The target is an SRPBCC family protein from Chloroflexota.

Target sequence: MGKLIHNTASCSVFTYALDVPVLRPLVLSFLTDISRMPEWASNIAKCTQISDGKLEEGSCFEVISSVMGKTLTHEVIIISLNPGFKYTVQSYSGPLPFRIEYNLQDSKKGTFISSKSEIDFSGLGPFISKIVEGFAKNQFEKDHQRLKELLESGI

Starting minibinder: SLEEEERKSALKYFRELIEDYENEEAEEELMEELLKELEEEENPELFEIILAIIEMIANNMKNKEAQKKILEAIEEIVERHREKQEEEEEEQ

All structures were computed rather than measured, as was every verdict on whether a swap strengthened, weakened or preserved binding.

## Design 1

The first swaps were E6D+E33Q+E37R. Binder E6 hydrogen-bonded to target N43 and the M68 backbone, E33 touched target F127, and E37 bonded to the backbone of target F127 and I128.

The design ranked worse than its parent, the starting sequence. D6 lost its hydrogen bonds, probably for lack of reach, and Q33 only grazed F127. R37 bonded instead to the backbone of target G123 and L124.

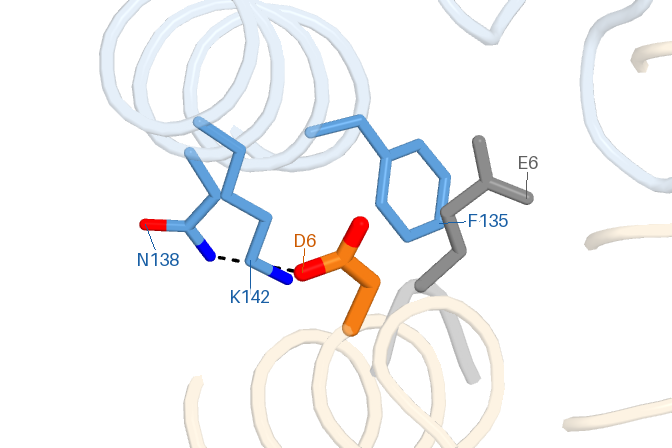
E6D near target F135, N138 and K142, with the old binder overlaid on the new pose (old side chain gray, new orange, target blue). Each close-up shows one of several predicted models, with close polar atoms joined by dashes; a bond that most other predictions lack is treated as absent in the text.

## Design 2

In E6Q+A52V+I57F, binder E6 was exchanged again, along with A52, which lay against target M68 and K70, and I57, which skimmed target I131.

The combination was predicted to be neutral, and the parent stayed. Q6 kept the M68 backbone bond, suggesting that it needed no negative charge. V52 retained alanine's partners, while F57 settled against I131.

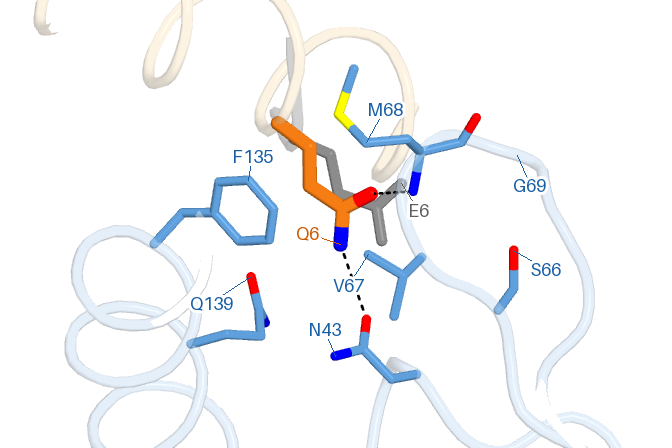
E6Q with target N43, V67, M68 and F135.

## Design 3

E6Q+S9M+Y13L concentrated on the binder's first helix. Besides E6, it replaced S9, which touched target F135, and Y13, which covered target I131 and G134.

Predicted affinity rose, and this became the parent. M9 reached target N138 as well as F135, and L13 kept tyrosine's partners. Methionine's long, nonpolar chain plausibly covered the target helix better than serine, although no swap was isolated.

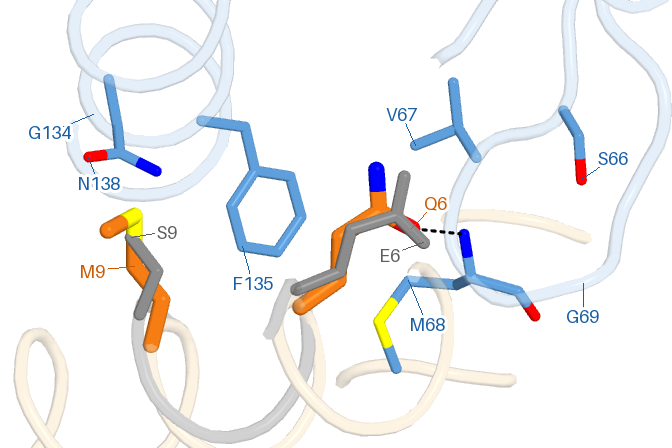
E6Q and S9M beside target M68, G134, F135 and N138.

## Design 4

Next came M9A+N43D+E86A. M9 spanned target F135 and N138, the binder's loop residue N43 touched target P95, and E86 had no lasting target contact.

These swaps were computed to be unfavorable. D43 still met P95 and A86 stayed off the interface, but A9 no longer reached N138, hinting that length mattered there.

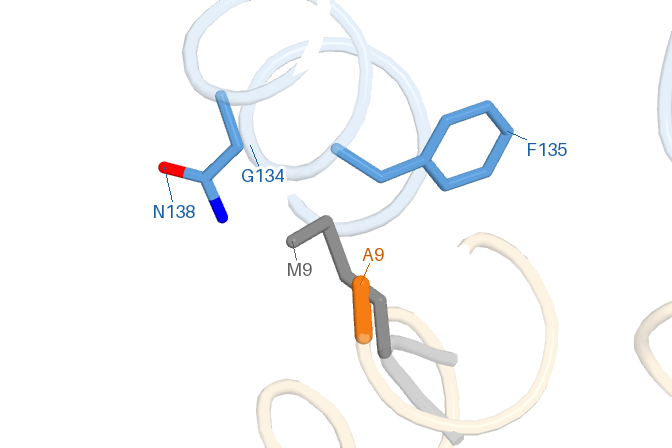
M9A facing target G134, F135 and N138.

## Design 5

E3Y+A52W+I54M replaced E3, next to target M68 and G69; A52, against target M68 and K70; and I54, which brushed target I128.

The design ranked far worse. Y3 barely met its neighbors, M54 had no steady partner, and binder R7 lost M68. W52 kept alanine's contacts, but may have been too bulky where valine had seemed acceptable.

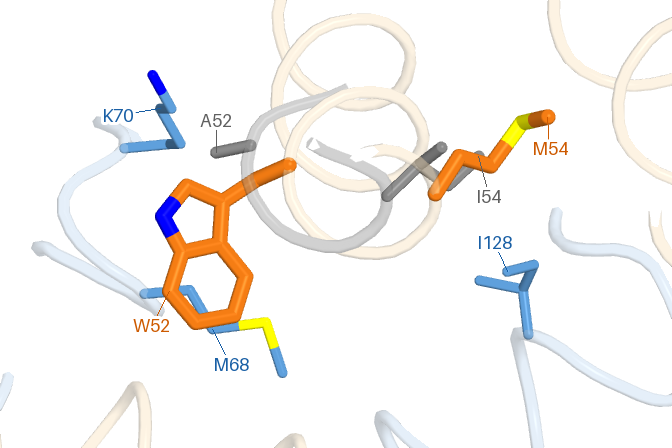
A52W and I54M with target M68, K70 and I128.

## Design 6

M9A+L13Y+I49F changed M9 on target F135 and N138, L13 on target I131 and G134, and I49 on target V67, K70 and L72.

The set was expected to reduce affinity. A9 again lost N138, and F49 traded K70 and L72 for target V132 and F135. Those losses may have outweighed a new hydrogen bond from Y13 to the G134 backbone.

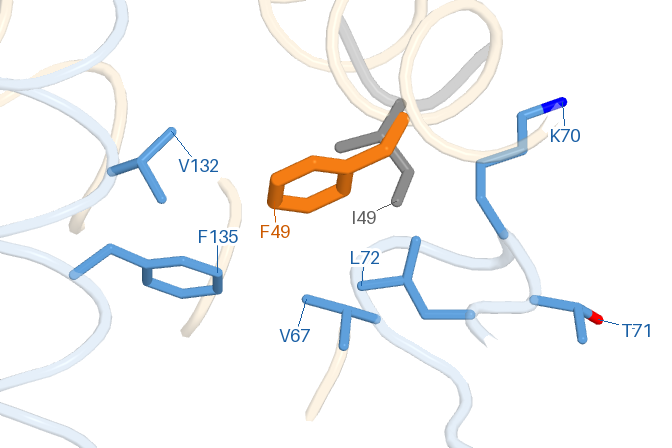
I49F among target V67, K70, L72, V132 and F135.

## Design 7

Q6N+E45F+A52L altered Q6, bonded to the target's M68 backbone; E45, bonded to both backbone and side chain of target T73; and A52, beside target M68 and K70.

Predicted affinity fell sharply. L52 kept the same neighbors, but the shorter N6 lost its hydrogen bond. F45 spread across the target's strands and P95, yet a phenyl ring cannot replace glutamate's bonds to T73, a likely cost.

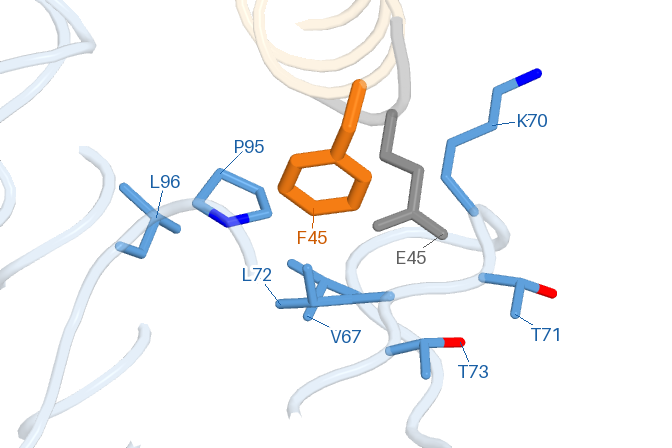
E45F near target K70, L72, T73 and P95.

## Design 8

With Q6I+L17Q+I49R, the affected residues were Q6 at target M68 and F135, L17 at target K130, and I49 at target V67, K70 and L72.

This was predicted to be strongly deleterious. No reliable pose emerged, so contacts could not explain it. Placing arginine's charge among nonpolar side chains and near K70 was one possible cause.

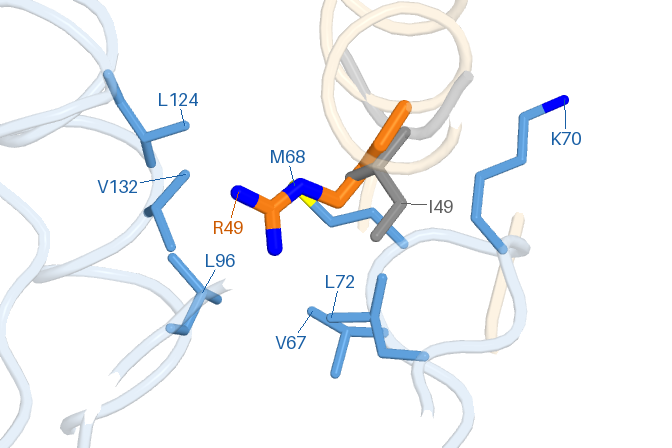
I49R with target V67, K70 and L72.

## Design 9

Q6M+E37L+E45F put nonpolar side chains in place of hydrogen-bonding ones: Q6 bonded to target M68, E37 to target F127 and I128, and E45 to target T73.

It ranked much worse than the parent. All the new residues found surfaces to lean on, including target L124 and I128 for L37, but the hydrogen bonds vanished. Nonpolar contact apparently could not compensate.

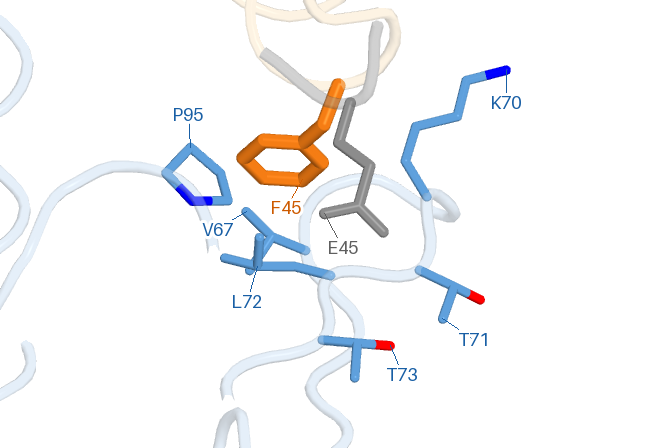
E45F against target V67, K70, T71 and L72.

## Design 10

In A10R+L13F+E48D, the outgoing residues were A10 on target F135, L13 on target I131 and G134, and E48 on target K70.

The result was computed to be highly unfavorable. D48 still met K70, but F13 exchanged I131 for F135, R10 extended to target M68, and binder E3 lost M68. The larger side chains may have displaced the binder's first helix.

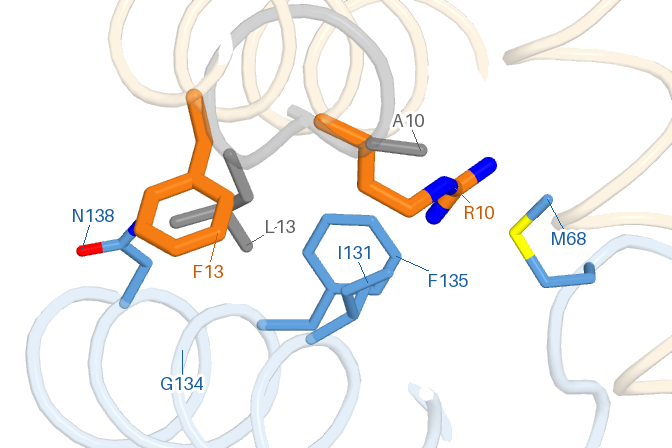
L13F and A10R near target M68, I131 and F135, with the old binder overlaid on the new pose.

## Design 11

L2Y+L30M+E37W replaced L2, which touched target N43; L30, which rested on target F127; and E37, with its bonds to the F127 and I128 backbone.

Predicted affinity dropped. Y2 and M30 kept their partners, whereas W37 moved to target L124, G125 and P126, bonding to the L124 backbone. Glutamate probably suited this spot better because its carboxylate can accept hydrogen bonds from backbone NH groups exposed at the start of a helix.

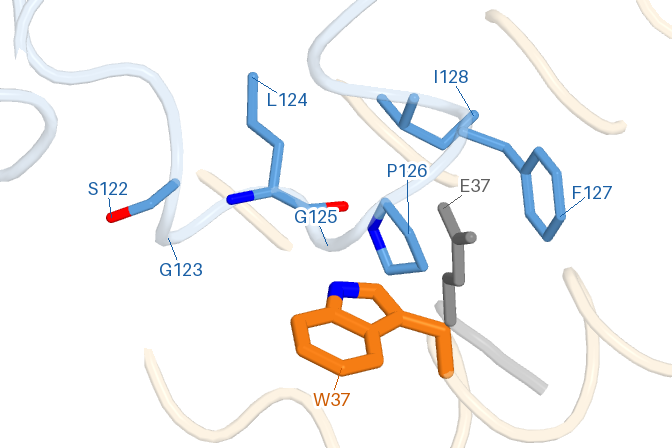
E37W beside target L124 through I128.

## Design 12

Q6T+L30N+E37N introduced smaller polar residues for Q6, bonded to target M68, and for L30 and E37, both at target F127.

The swaps were expected to reduce affinity substantially. T6 lost the M68 bond, N30 lost steady contact, and N37 bonded to the target's L124 backbone instead. Polarity alone seemed insufficient without the right reach.

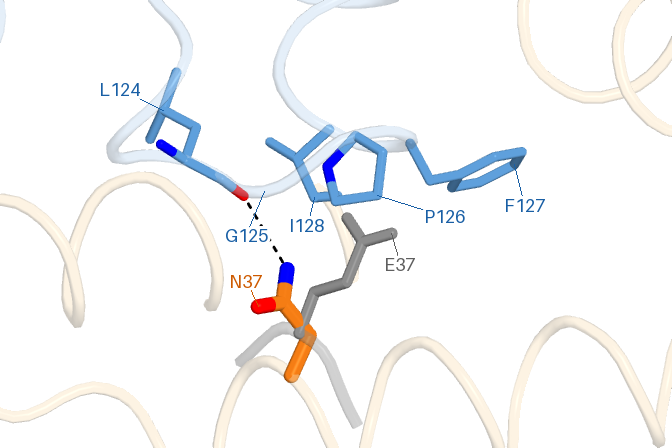
E37N with target L124, F127 and I128.

## Design 13

A10I+E33Y+E37L changed A10, against target F135, together with E33 and E37, both against target F127.

The design fell far down the ranking. Y33 stayed on F127, but L37 could not make glutamate's backbone bonds. I10 shifted to target M68 and I131 while binder E3 and R7 lost M68, possibly another sign of crowding at position 10.

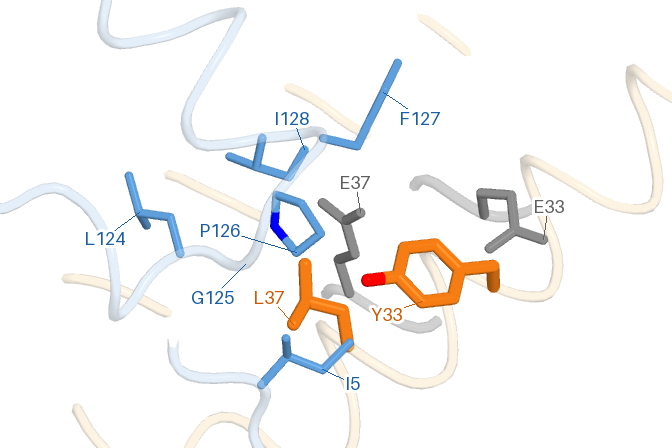
E37L and E33Y around target L124, F127 and I128.

## Design 14

L13I+I54V+K69R was a conservative set. L13 touched target I131 and G134, I54 grazed target I128, and binder K69 had no steady target partner.

It was predicted to be beneficial and became the new parent. I13 lay against target K130 and I131, while V54 and R69 stayed as peripheral as their predecessors. Isoleucine's branching may have fitted the target helix better, but the contacts did not settle which swap helped.

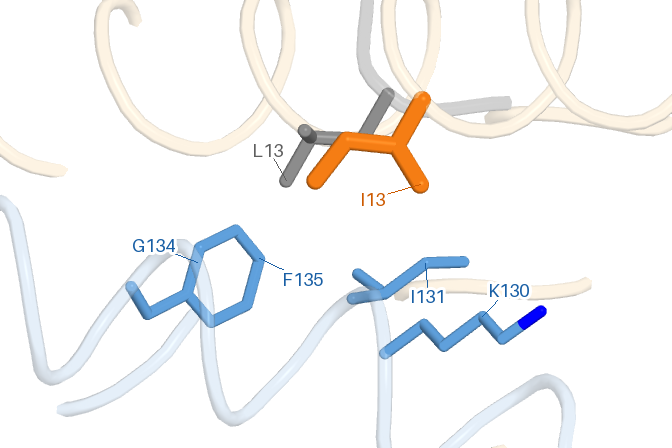
L13I alongside target K130, I131, G134 and F135.

## Design 15

A10E+L30E+E37S replaced A10 on target F135, L30 on target F127, and E37, bonded at the start of the same target helix.

Predicted affinity fell steeply, and the pose shifted. E10 still touched F135, but E30 barely reached F127, S37 lost steady contact, and binder E5 lost its salt bridge to target K142. Loosening the hold around F127 probably contributed.

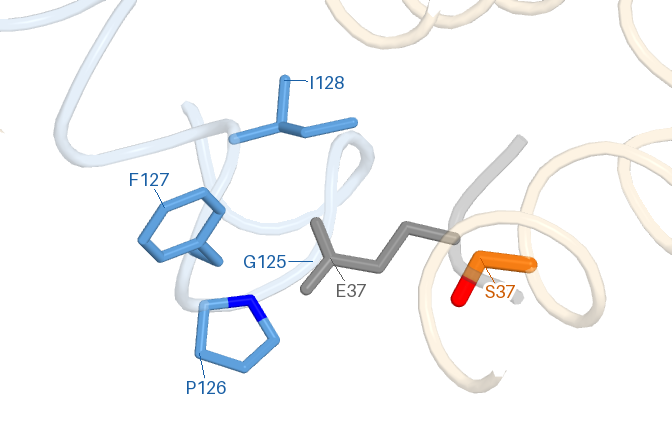
E37S near target G125, P126, F127 and I128.

## Design 16

R7E+E33A+M56V involved R7, resting on target M68; E33, on target F127; and M56, which only brushed M68.

The ranking was essentially unchanged, so the parent was retained. Each replacement kept the same contact, suggesting that the original charges at 7 and 33 were not essential.

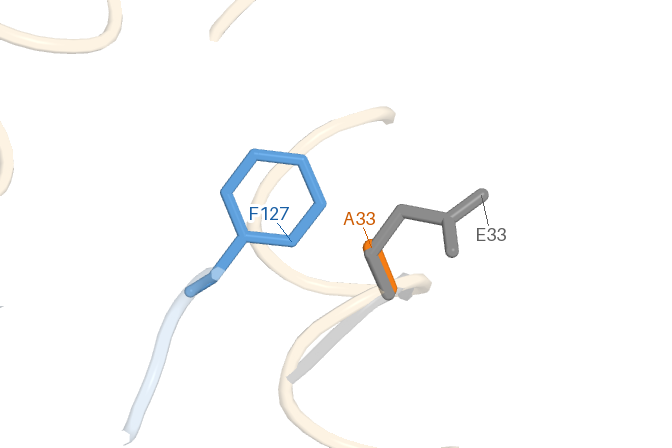
E33A next to target F127.

## Design 17

L2M+E33A+I53F changed L2 at target N43, E33 at target F127, and I53, nestled among target M68, I131 and F135.

The combination was predicted to be markedly deleterious. M2 added target S42, and F53 added target I128 and V132, but A33 barely touched F127 and binder E37 lost its F127 bond. Since E33A had appeared in a neutral design, overfilling by F53 was the likelier explanation.

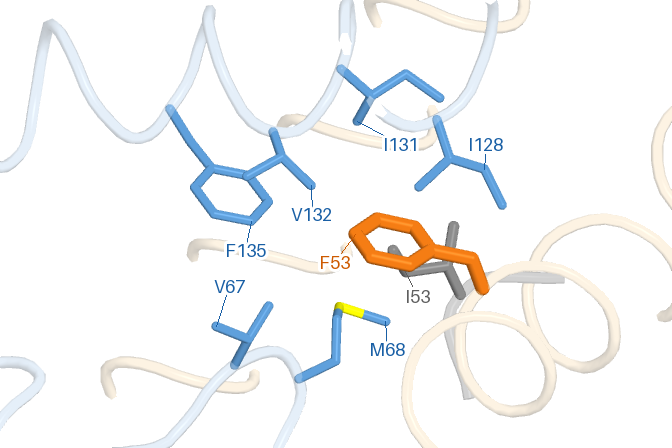
I53F among target M68, I128, I131, V132 and F135.

## What the predictions favor

Design 14 ranked best, carrying E6Q+S9M+Y13I+I54V+K69R relative to the start.

Final sequence: SLEEEQRKMALKIFRELIEDYENEEAEEELMEELLKELEEEENPELFEIILAIVEMIANNMKNKEAQKRILEAIEEIVERHREKQEEEEEEQ

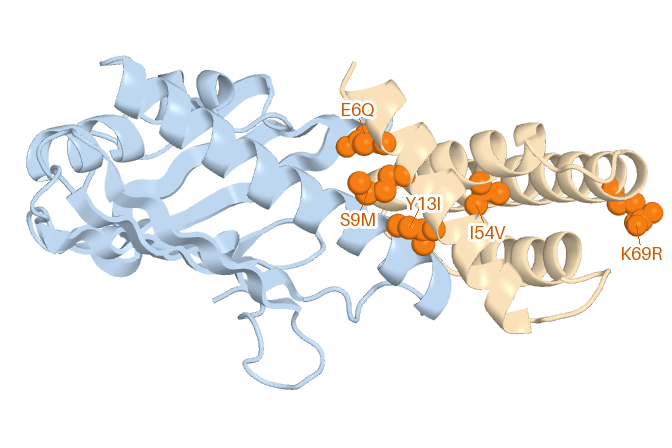
The final complex, with the target pale blue, the binder pale orange and side chains that differ from the start as orange spheres.

Because swaps came in groups, these preferences are inferences. The predictions favor well-placed hydrogen bonds: binder E37 to the backbone of target F127 and I128, E45 to target T73, and glutamine or glutamate at 6 to the target's M68 backbone. Every design that lost these bonds ranked worse.

Between those anchors, they favor nonpolar side chains of the right size. On the binder, that means methionine at 9 over target F135 and N138, alanine at 10, isoleucine at 13 against target K130 and I131, and leucine at 30 on target F127. Isoleucines at 49 and 53 and a small residue at 52 suit the patch around target V67, M68 and K70. Binder positions 7, 33 and 56 appear more forgiving.

The changes to avoid are shortening the anchors or making them nonpolar, putting polar residues at 30 or charge at 49, and adding bulk at 10, 49, 52 or 53.